Mutating a nanobody against a helical DUF2267 protein

The surface covered by the nanobody was formed mostly by helices, with hydrophobic side chains lying among serines and acidic residues. It belonged to the target, a DUF2267 domain-containing protein from a Patescibacteria bacterium.

Target sequence: MSTSGTPLEKIIDALELDQLPADEQEEIMSDIGALIFQSTMMNLMQVMDPETKEEFGKMVESDASEDEVSAFISSRVPNSDTIVQSTIDEMVDDILAVTGPVAA

Starting nanobody sequence: EVQLLESGGGLVQPGGSLRLSCAASGRIFIIVDMAWFRQAPGKERELVSEITIDGSTNYADSVKGRFTISRDNSKNTLYLQMNSLKPEDTAVYYCNAIALDFDYFGEYWGQGTLVTVSS

Structure prediction before any mutation:
């Protein structure tokens, strides 16, 4: 079975996070999570029509739950699953490119 | 925090079928990857099958053609249809998810559901 593998495993390996103290690893994964969230939001909003984009922005600003945001995206953004997948794949590729030529 | 709860395990005869379910709940923005793993007594946990958010699948060789993974993204639920079960499929089956909440990207595991294939 190939395990080369999940986006999470690729990030941990590329940044050597498993070698860090647990609190440092958690801080870095939190920073990465925030970046992935922001990139995903940006890419999803680019395909929304103006009314949907405005409605979405208000929802996020009003502290809507993650479930509410997820449901909005799945119902209102066609191909959202593909966009999410490609955003995460691009983020992993960017991390690998930065760590591969220089650090590895 | 994401919580995963498996169901559908049980005792079945060789050649039989079972369908496992895994419901994800909690604070979830997006579940990226979901997978089934299994651990037989005295063995290491092994990947059975995995599925991405956009539907791409992968299967361990030992289960190809017999097991089918699927997910319902609107319900954050993962399924495993297990057909033509064999005694070597006996194991605790675990649900696994890679999920993003608003500011954390992490891996989550369920408690497991026992599948026993015995004549």
């Amino acid at each position: 079975m190939s395990t080369s593998g999940t986006p999470l495993e690729k990030i941990i390996d590329a940044l050597e996070l498993d070698q860090l103290p647990a609190d440092e690893q958690e801080e870095i994964m939190s920073d990465i999570g925030a970046l992935i969230f922001q990139s995903t939001m940006m890419n999803l909003m680019q395909v929304m029509d103006p009314e949907t984009k405005e409605e979405f922005g208000k929802m996020v600003e009003s502290d809507a739950s993650e479930d509410e945001v997820s449901a909005f995206i799945s119902s209102r953004v066609p191909n959202s699953d593909t966009i999410v997948q490609s955003t995460i794949d691009e983020m992993v590729d960017d991390i690998l490119a930065v760590t591969g030529p220089v650090a590895a | 925090e994401v919580q995963l709860l498996e169901s559908g395990g049980g005792l079945v005869q060789p050649g039989g079928s079972l369908r496992l379910s895994c419901a994800a709940s909690g604070r979830i923005f997006i579940i990226v990857d979901m997978a089934w793993f299994r651990q037989a007594p005295g063995k290491e946990r092994e990947l059975v099958s995995e599925i991405t958010i956009d539907g791409s699948t992968n299967y361990a060789d030992s289960v190809k053609g017999r097991f089918t993974i699927s997910r319902d993204n609107s319900k954050n639920t993962l399924y495993l249809q297990m057909n033509s079960l064999k005694p070597e499929d006996t194991a605790v089956y675990y649900c696994n998810a890679i999920a993003l909440d608003f500011d954390y990207f992490g891996e989550y595991w369920g408690q497991g559901t026992l599948v026993t294939v015995s004549s």

All structures and outcomes here came from computation, and none was measured in an assay. Residues are numbered sequentially along each chain, without an antibody numbering scheme. Each mutant was made from the best design so far, called the reference, and compared with it. The starting nanobody was the first reference.

1. Mutation of I to Y at position 98, in CDR3, was computed to be unfavorable. The binder's I98 had rested against target T6 and L8, whereas the mutant could not be placed on the target with confidence. A longer, rigid ring may have fitted poorly in the space used by isoleucine, but there were no reliable contacts to confirm this. The reference was kept.

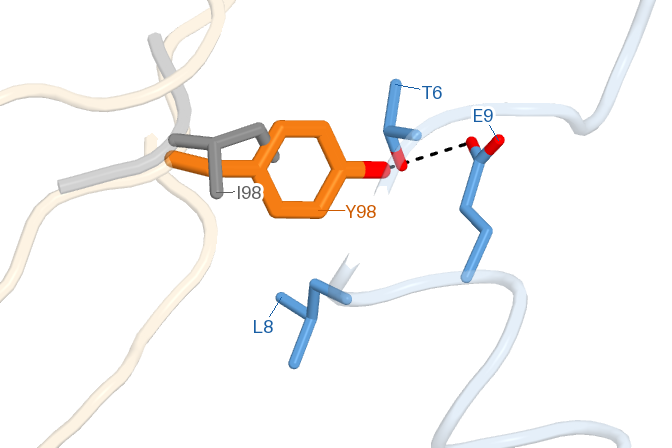
I to Y at position 98 is shown near target T6, L8 and E9, with the old side chain gray, the new one orange and the target's residues blue. Throughout, dashed lines are the polar contacts of just the one model drawn; the discussion ignores those that don't recur across predictions.

2. With D changed to T at position 101, in CDR3, the nanobody was predicted to bind better. The aspartate had lain against target E66, bringing two negative charges together. Threonine made only light contact with target F37 and E66, so the benefit probably came from relieving repulsion. This mutant became the reference.

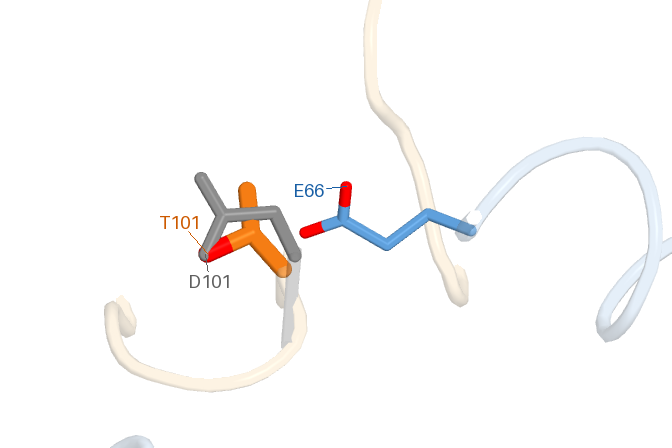
D to T at position 101 is shown beside target E66.

3. The mutant with T changed to S at position 52, in CDR2, was predicted to bind worse. Both side chains merely grazed target Q85, so the contacts did not explain the result. Threonine's extra methyl group may have helped support the loop, and T52 was retained.

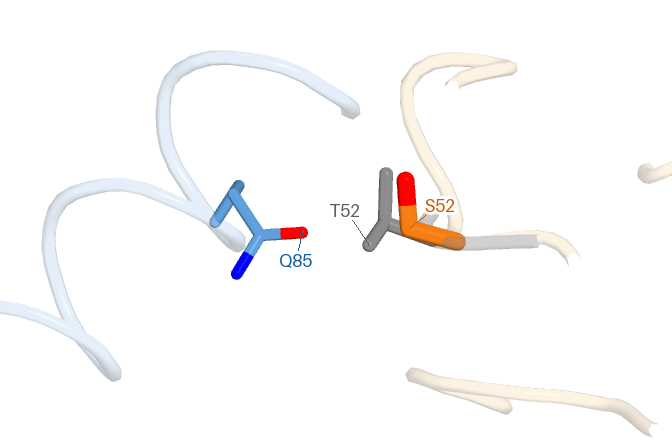
T to S at position 52 is shown beside target Q85.

4. Two CDR2 mutations, I to L at position 53 and D to V at position 54, were together computed to be favorable. The binder's I53 had contacted target D81, V84 and Q85, and leucine kept D81 and V84. At position 54, aspartate had met target Q85, while valine reached both Q85 and D81. The binder's F29 also gained packing against target S70. Removing a negative charge near target D81 plausibly helped, although this comparison could not divide the credit. Both mutations entered the reference.

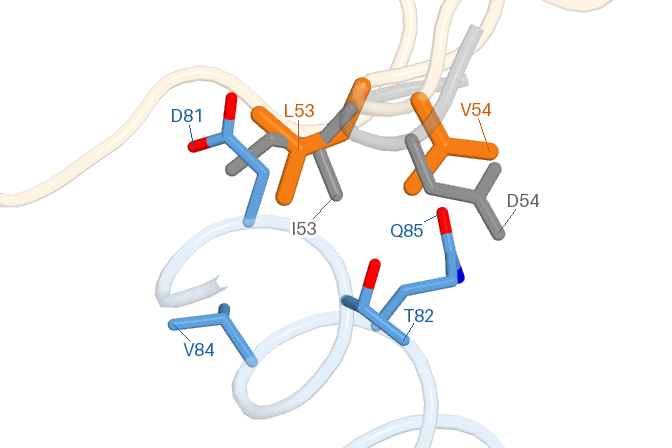
I to L at position 53 and D to V at position 54 are shown with target D81, T82, V84 and Q85.

5. Exchanging R for K at position 27, in CDR1, left predicted binding about the same. Arginine had packed against target E66 and formed a salt bridge with it, while lysine only brushed that residue. Either the bridge contributed little or a nearby positive charge was enough. The reference kept R27.

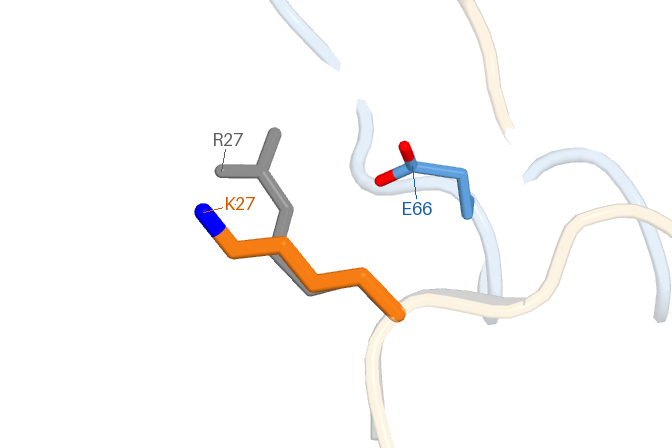
R to K at position 27 is shown beside target E66.

6. Mutation of G to L at position 106, in CDR3, gave a nanobody predicted to bind worse. Glycine had made marginal contact with target L8, and leucine added only a similar touch on target M29. Meanwhile, the binder's L100 lost its packing on target G33, and its Y104 lost target E26 and M29. Glycine permits backbone angles that are difficult for other residues, so replacing it may have reshaped the loop. G106 stayed.

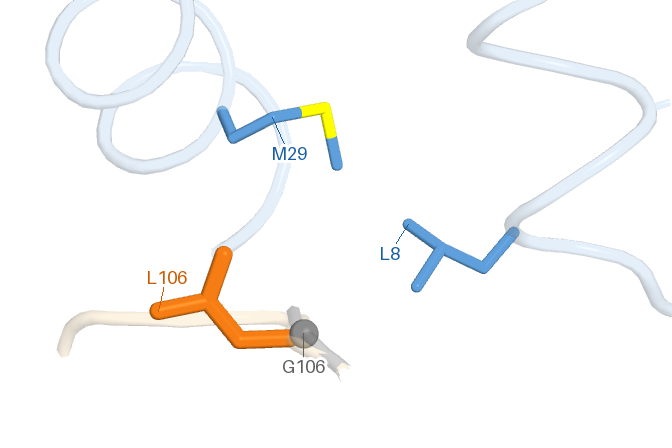
G to L at position 106 is shown with target L8 and M29.

7. Changing I to W at position 30, in CDR1, along with F to V at position 102, in CDR3, was computed to be unfavorable. Isoleucine had contacted only target V84, whereas tryptophan also reached F37, T40, M41, L44 and I73. However, the binder's F102 had covered target F37, A64, S65, E66 and V69, with a backbone hydrogen bond to E66, and valine kept only F37. The binder's F29 also lost its contacts with target T40 and S70, including the hydrogen bond to S70. The tryptophan may have crowded F29, the valine may have been too small, or both. Neither mutation was adopted.

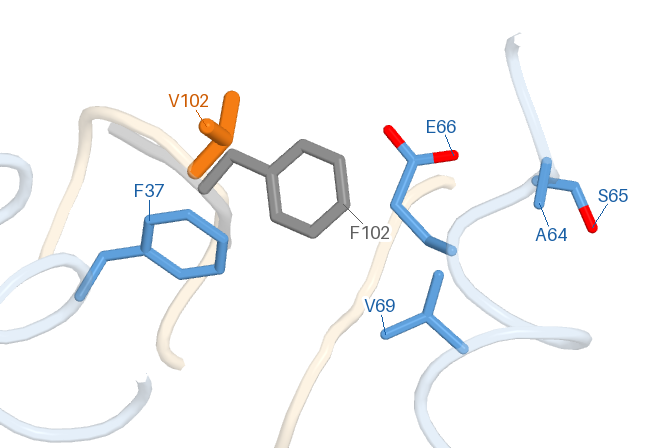
F to V at position 102 is shown with target F37, A64, S65, E66 and V69.

8. A mutant combining F to R at position 29, in CDR1, with F to V at position 105, in CDR3, was predicted to bind far worse. The binder's F29 had packed against target F37, T40, M41, E66, V69 and S70, and its F105 against target P7, L8, I11, M29 and I36. Their backbones had hydrogen bonded to target S70 and M29, respectively. The mutant yielded no reliable bound structure. Putting a charge into one largely hydrophobic patch while shrinking the side chain in another probably removed much of the anchoring, though the separate costs were unknown. Both phenylalanines were kept.

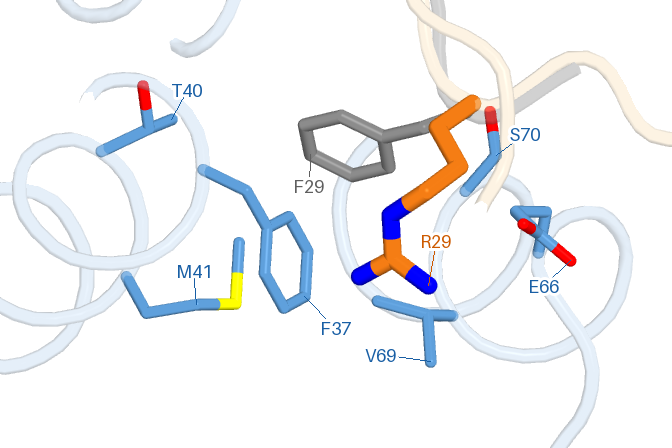
F to R at position 29 is shown with the mutant laid onto the reference's pose, among target F37, T40, M41, E66, V69 and S70.

9. Together, D to E at position 33, in CDR1, and Y to I at position 104, in CDR3, were computed to be unfavorable. Aspartate had packed on target T6, but glutamate only skimmed T6 and P7. Tyrosine had lain across target E26, M29 and S30, while isoleucine just reached target G33. The binder's D103 gained contact with target A34 but lost its backbone hydrogen bond to target S30, and its F105 lost packing on target M29. These changes suggested that CDR3 had shifted without the broad ring, but the mutation at position 33 could also have contributed. The reference was unchanged.

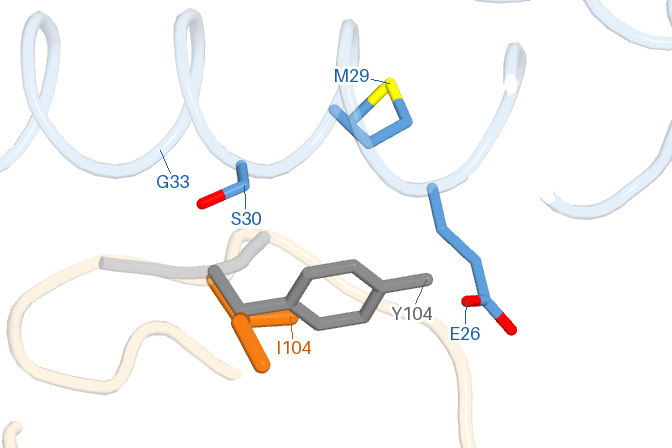
Y to I at position 104 is shown with target E26, M29, S30 and G33.

10. With V changed to L at position 32, in CDR1, and I to R at position 98, in CDR3, the nanobody was predicted to bind far worse. The binder's V32 had contacted target I88, and its I98 target T6 and L8. No dependable binding arrangement emerged for the mutant. Both mutations lengthened a compact, branched side chain, and one added a charge. Poor fit at position 98 would agree with mutant 1, but the effect of the leucine was not isolated. Both mutations were discarded.

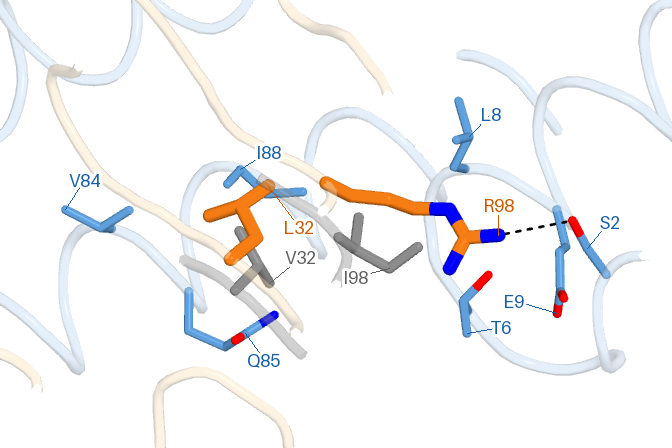
I to R at position 98 and V to L at position 32 are shown with target S2, T6, L8, E9, V84, Q85 and I88.

11. Replacing L with Y at position 53, in CDR2, was computed to be unfavorable. Tyrosine contacted target D81 and V84, just as leucine had. The binder's F29 gained packing on target I73, but its framework residue N73 lost a hydrogen bond to target D81. The larger ring may have disturbed this polar contact without finding new partners of its own. L53 remained.

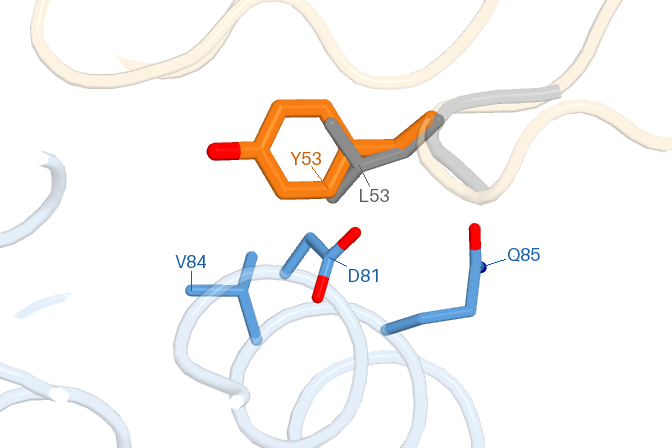
L to Y at position 53 is shown with target D81, V84 and Q85.

12. The mutant with D changed to G at position 103, in CDR3, was predicted to bind worse. Both residues formed a backbone hydrogen bond to target S30, so no lost contact accounted for the outcome. Glycine may have made the loop more flexible and thus costlier to hold in its bound shape. D103 was retained.

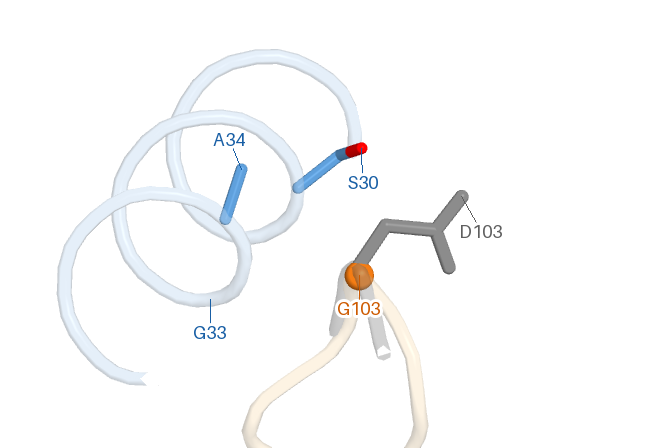
D to G at position 103 is shown with target S30, G33 and A34.

13. Mutation of V to T at position 54, in CDR2, was computed to be roughly neutral. Threonine resembles valine in shape, with a hydroxyl in place of one methyl group, and it kept the packing on target D81 and Q85. The site therefore appeared to tolerate some polarity. V54 stayed in the reference.

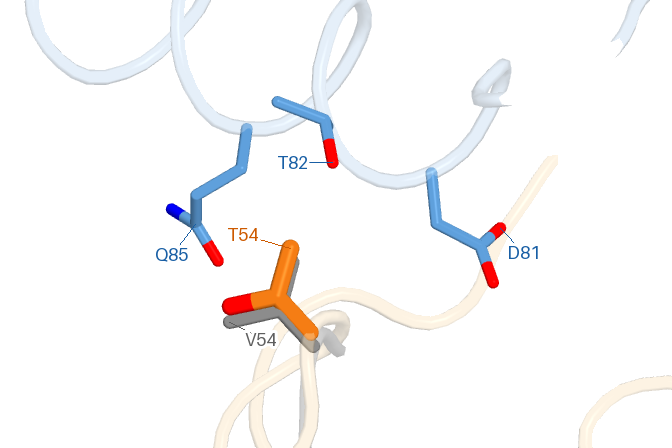
V to T at position 54 is shown with target D81, T82 and Q85.

14. The pairing of F to K at position 29, in CDR1, with F to N at position 102, in CDR3, was computed to be strongly unfavorable. The two rings had shared target F37, E66 and V69, with the binder's F29 also covering target T40 and M41. Without them, the bound position of the nanobody was uncertain. Lysine and asparagine were probably poor substitutes on this nonpolar surface, although neither was tested alone. The reference was kept.

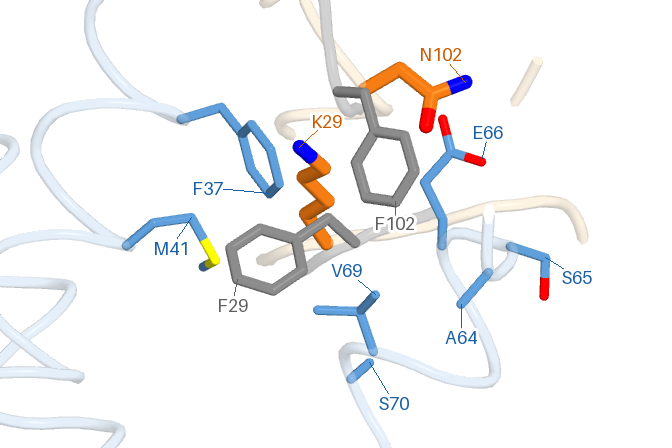
F to K at position 29 and F to N at position 102 are shown with the mutant laid onto the reference's pose, among target F37, M41, A64, S65, E66, V69 and S70.

15. Changing I to R at position 30, in CDR1, produced a nanobody predicted to bind better. Isoleucine had contacted only target V84. Arginine preserved that packing, hydrogen bonded to target S70, S74 and S80, and formed a salt bridge with target D81. Elsewhere, the binder's F105 gained target I88, while its F29 lost target E66 and its V54 lost target D81. Arginine probably suited the site because its hydrocarbon stem could lie against valine while its charged tip reached polar partners, a combination the tryptophan of mutant 7 lacked. This mutant became the reference.

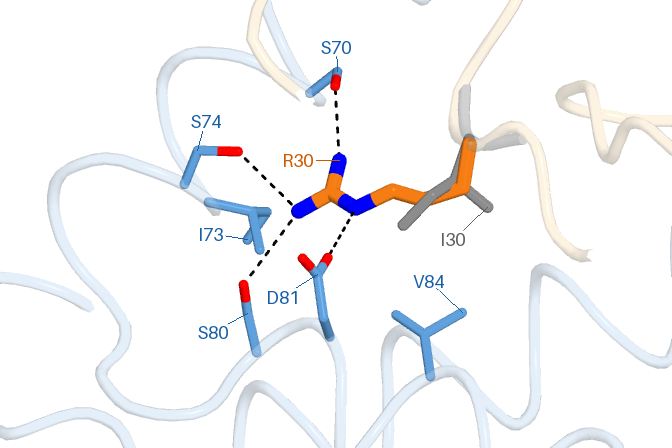
I to R at position 30 is shown with target S70, I73, S74, S80, D81 and V84.

16. Reverting V to D at position 54, in CDR2, was computed to be unfavorable. Valine had packed against target Q85, which aspartate only grazed. The binder's F29 traded target V69 for I73, and its F102 lost packing on target S65 and the backbone hydrogen bond to target E66. Since threonine had been tolerated here, the likely problem was negative charge near target D81, or a poorer shape. The result also suggested that valine had contributed to the gain in mutant 4. V54 was kept.

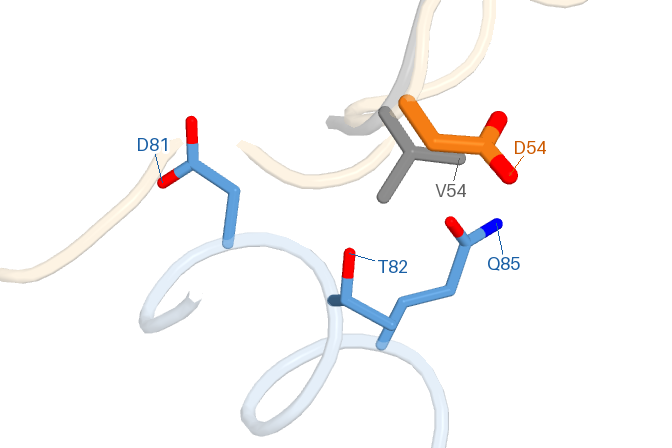
V to D at position 54 is shown with target D81, T82 and Q85.

The best design overall was mutant 15, which was predicted to bind far better than the starting nanobody and had a confidently modelled interface. It carried I to R at position 30, I to L at position 53, D to V at position 54 and D to T at position 101.

Final nanobody sequence: EVQLLESGGGLVQPGGSLRLSCAASGRIFRIVDMAWFRQAPGKERELVSEITLVGSTNYADSVKGRFTISRDNSKNTLYLQMNSLKPEDTAVYYCNAIALTFDYFGEYWGQGTLVTVSS

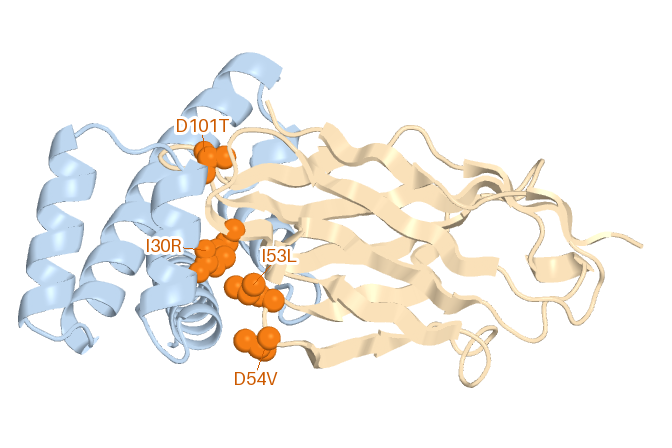
The whole final complex is shown with the target pale blue, the binder pale orange and the side chains that differ from the start as orange spheres.

For this target, the predictions favored an aromatic core. The binder's F29 and F102 covered the patch around target F37 and V69, while its Y104 and F105 covered the region around target M29. These rings were replaced only in double mutants, so their individual importance remained an inference. Around the core, the predictions favored compact aliphatic residues such as the binder's V32, L53 and I98, and retention of its T52, D103 and G106.

Near the target's acidic residues, the favored choices were arginine at binder position 30, facing target D81 and the neighboring serines, and small uncharged residues at positions 54 (valine or threonine) and 101 (threonine). Arginine and lysine served about equally at position 27. The predictions argued against aspartate at 54 or 101, tyrosine at 53 or 98, and small or polar replacements for the core rings.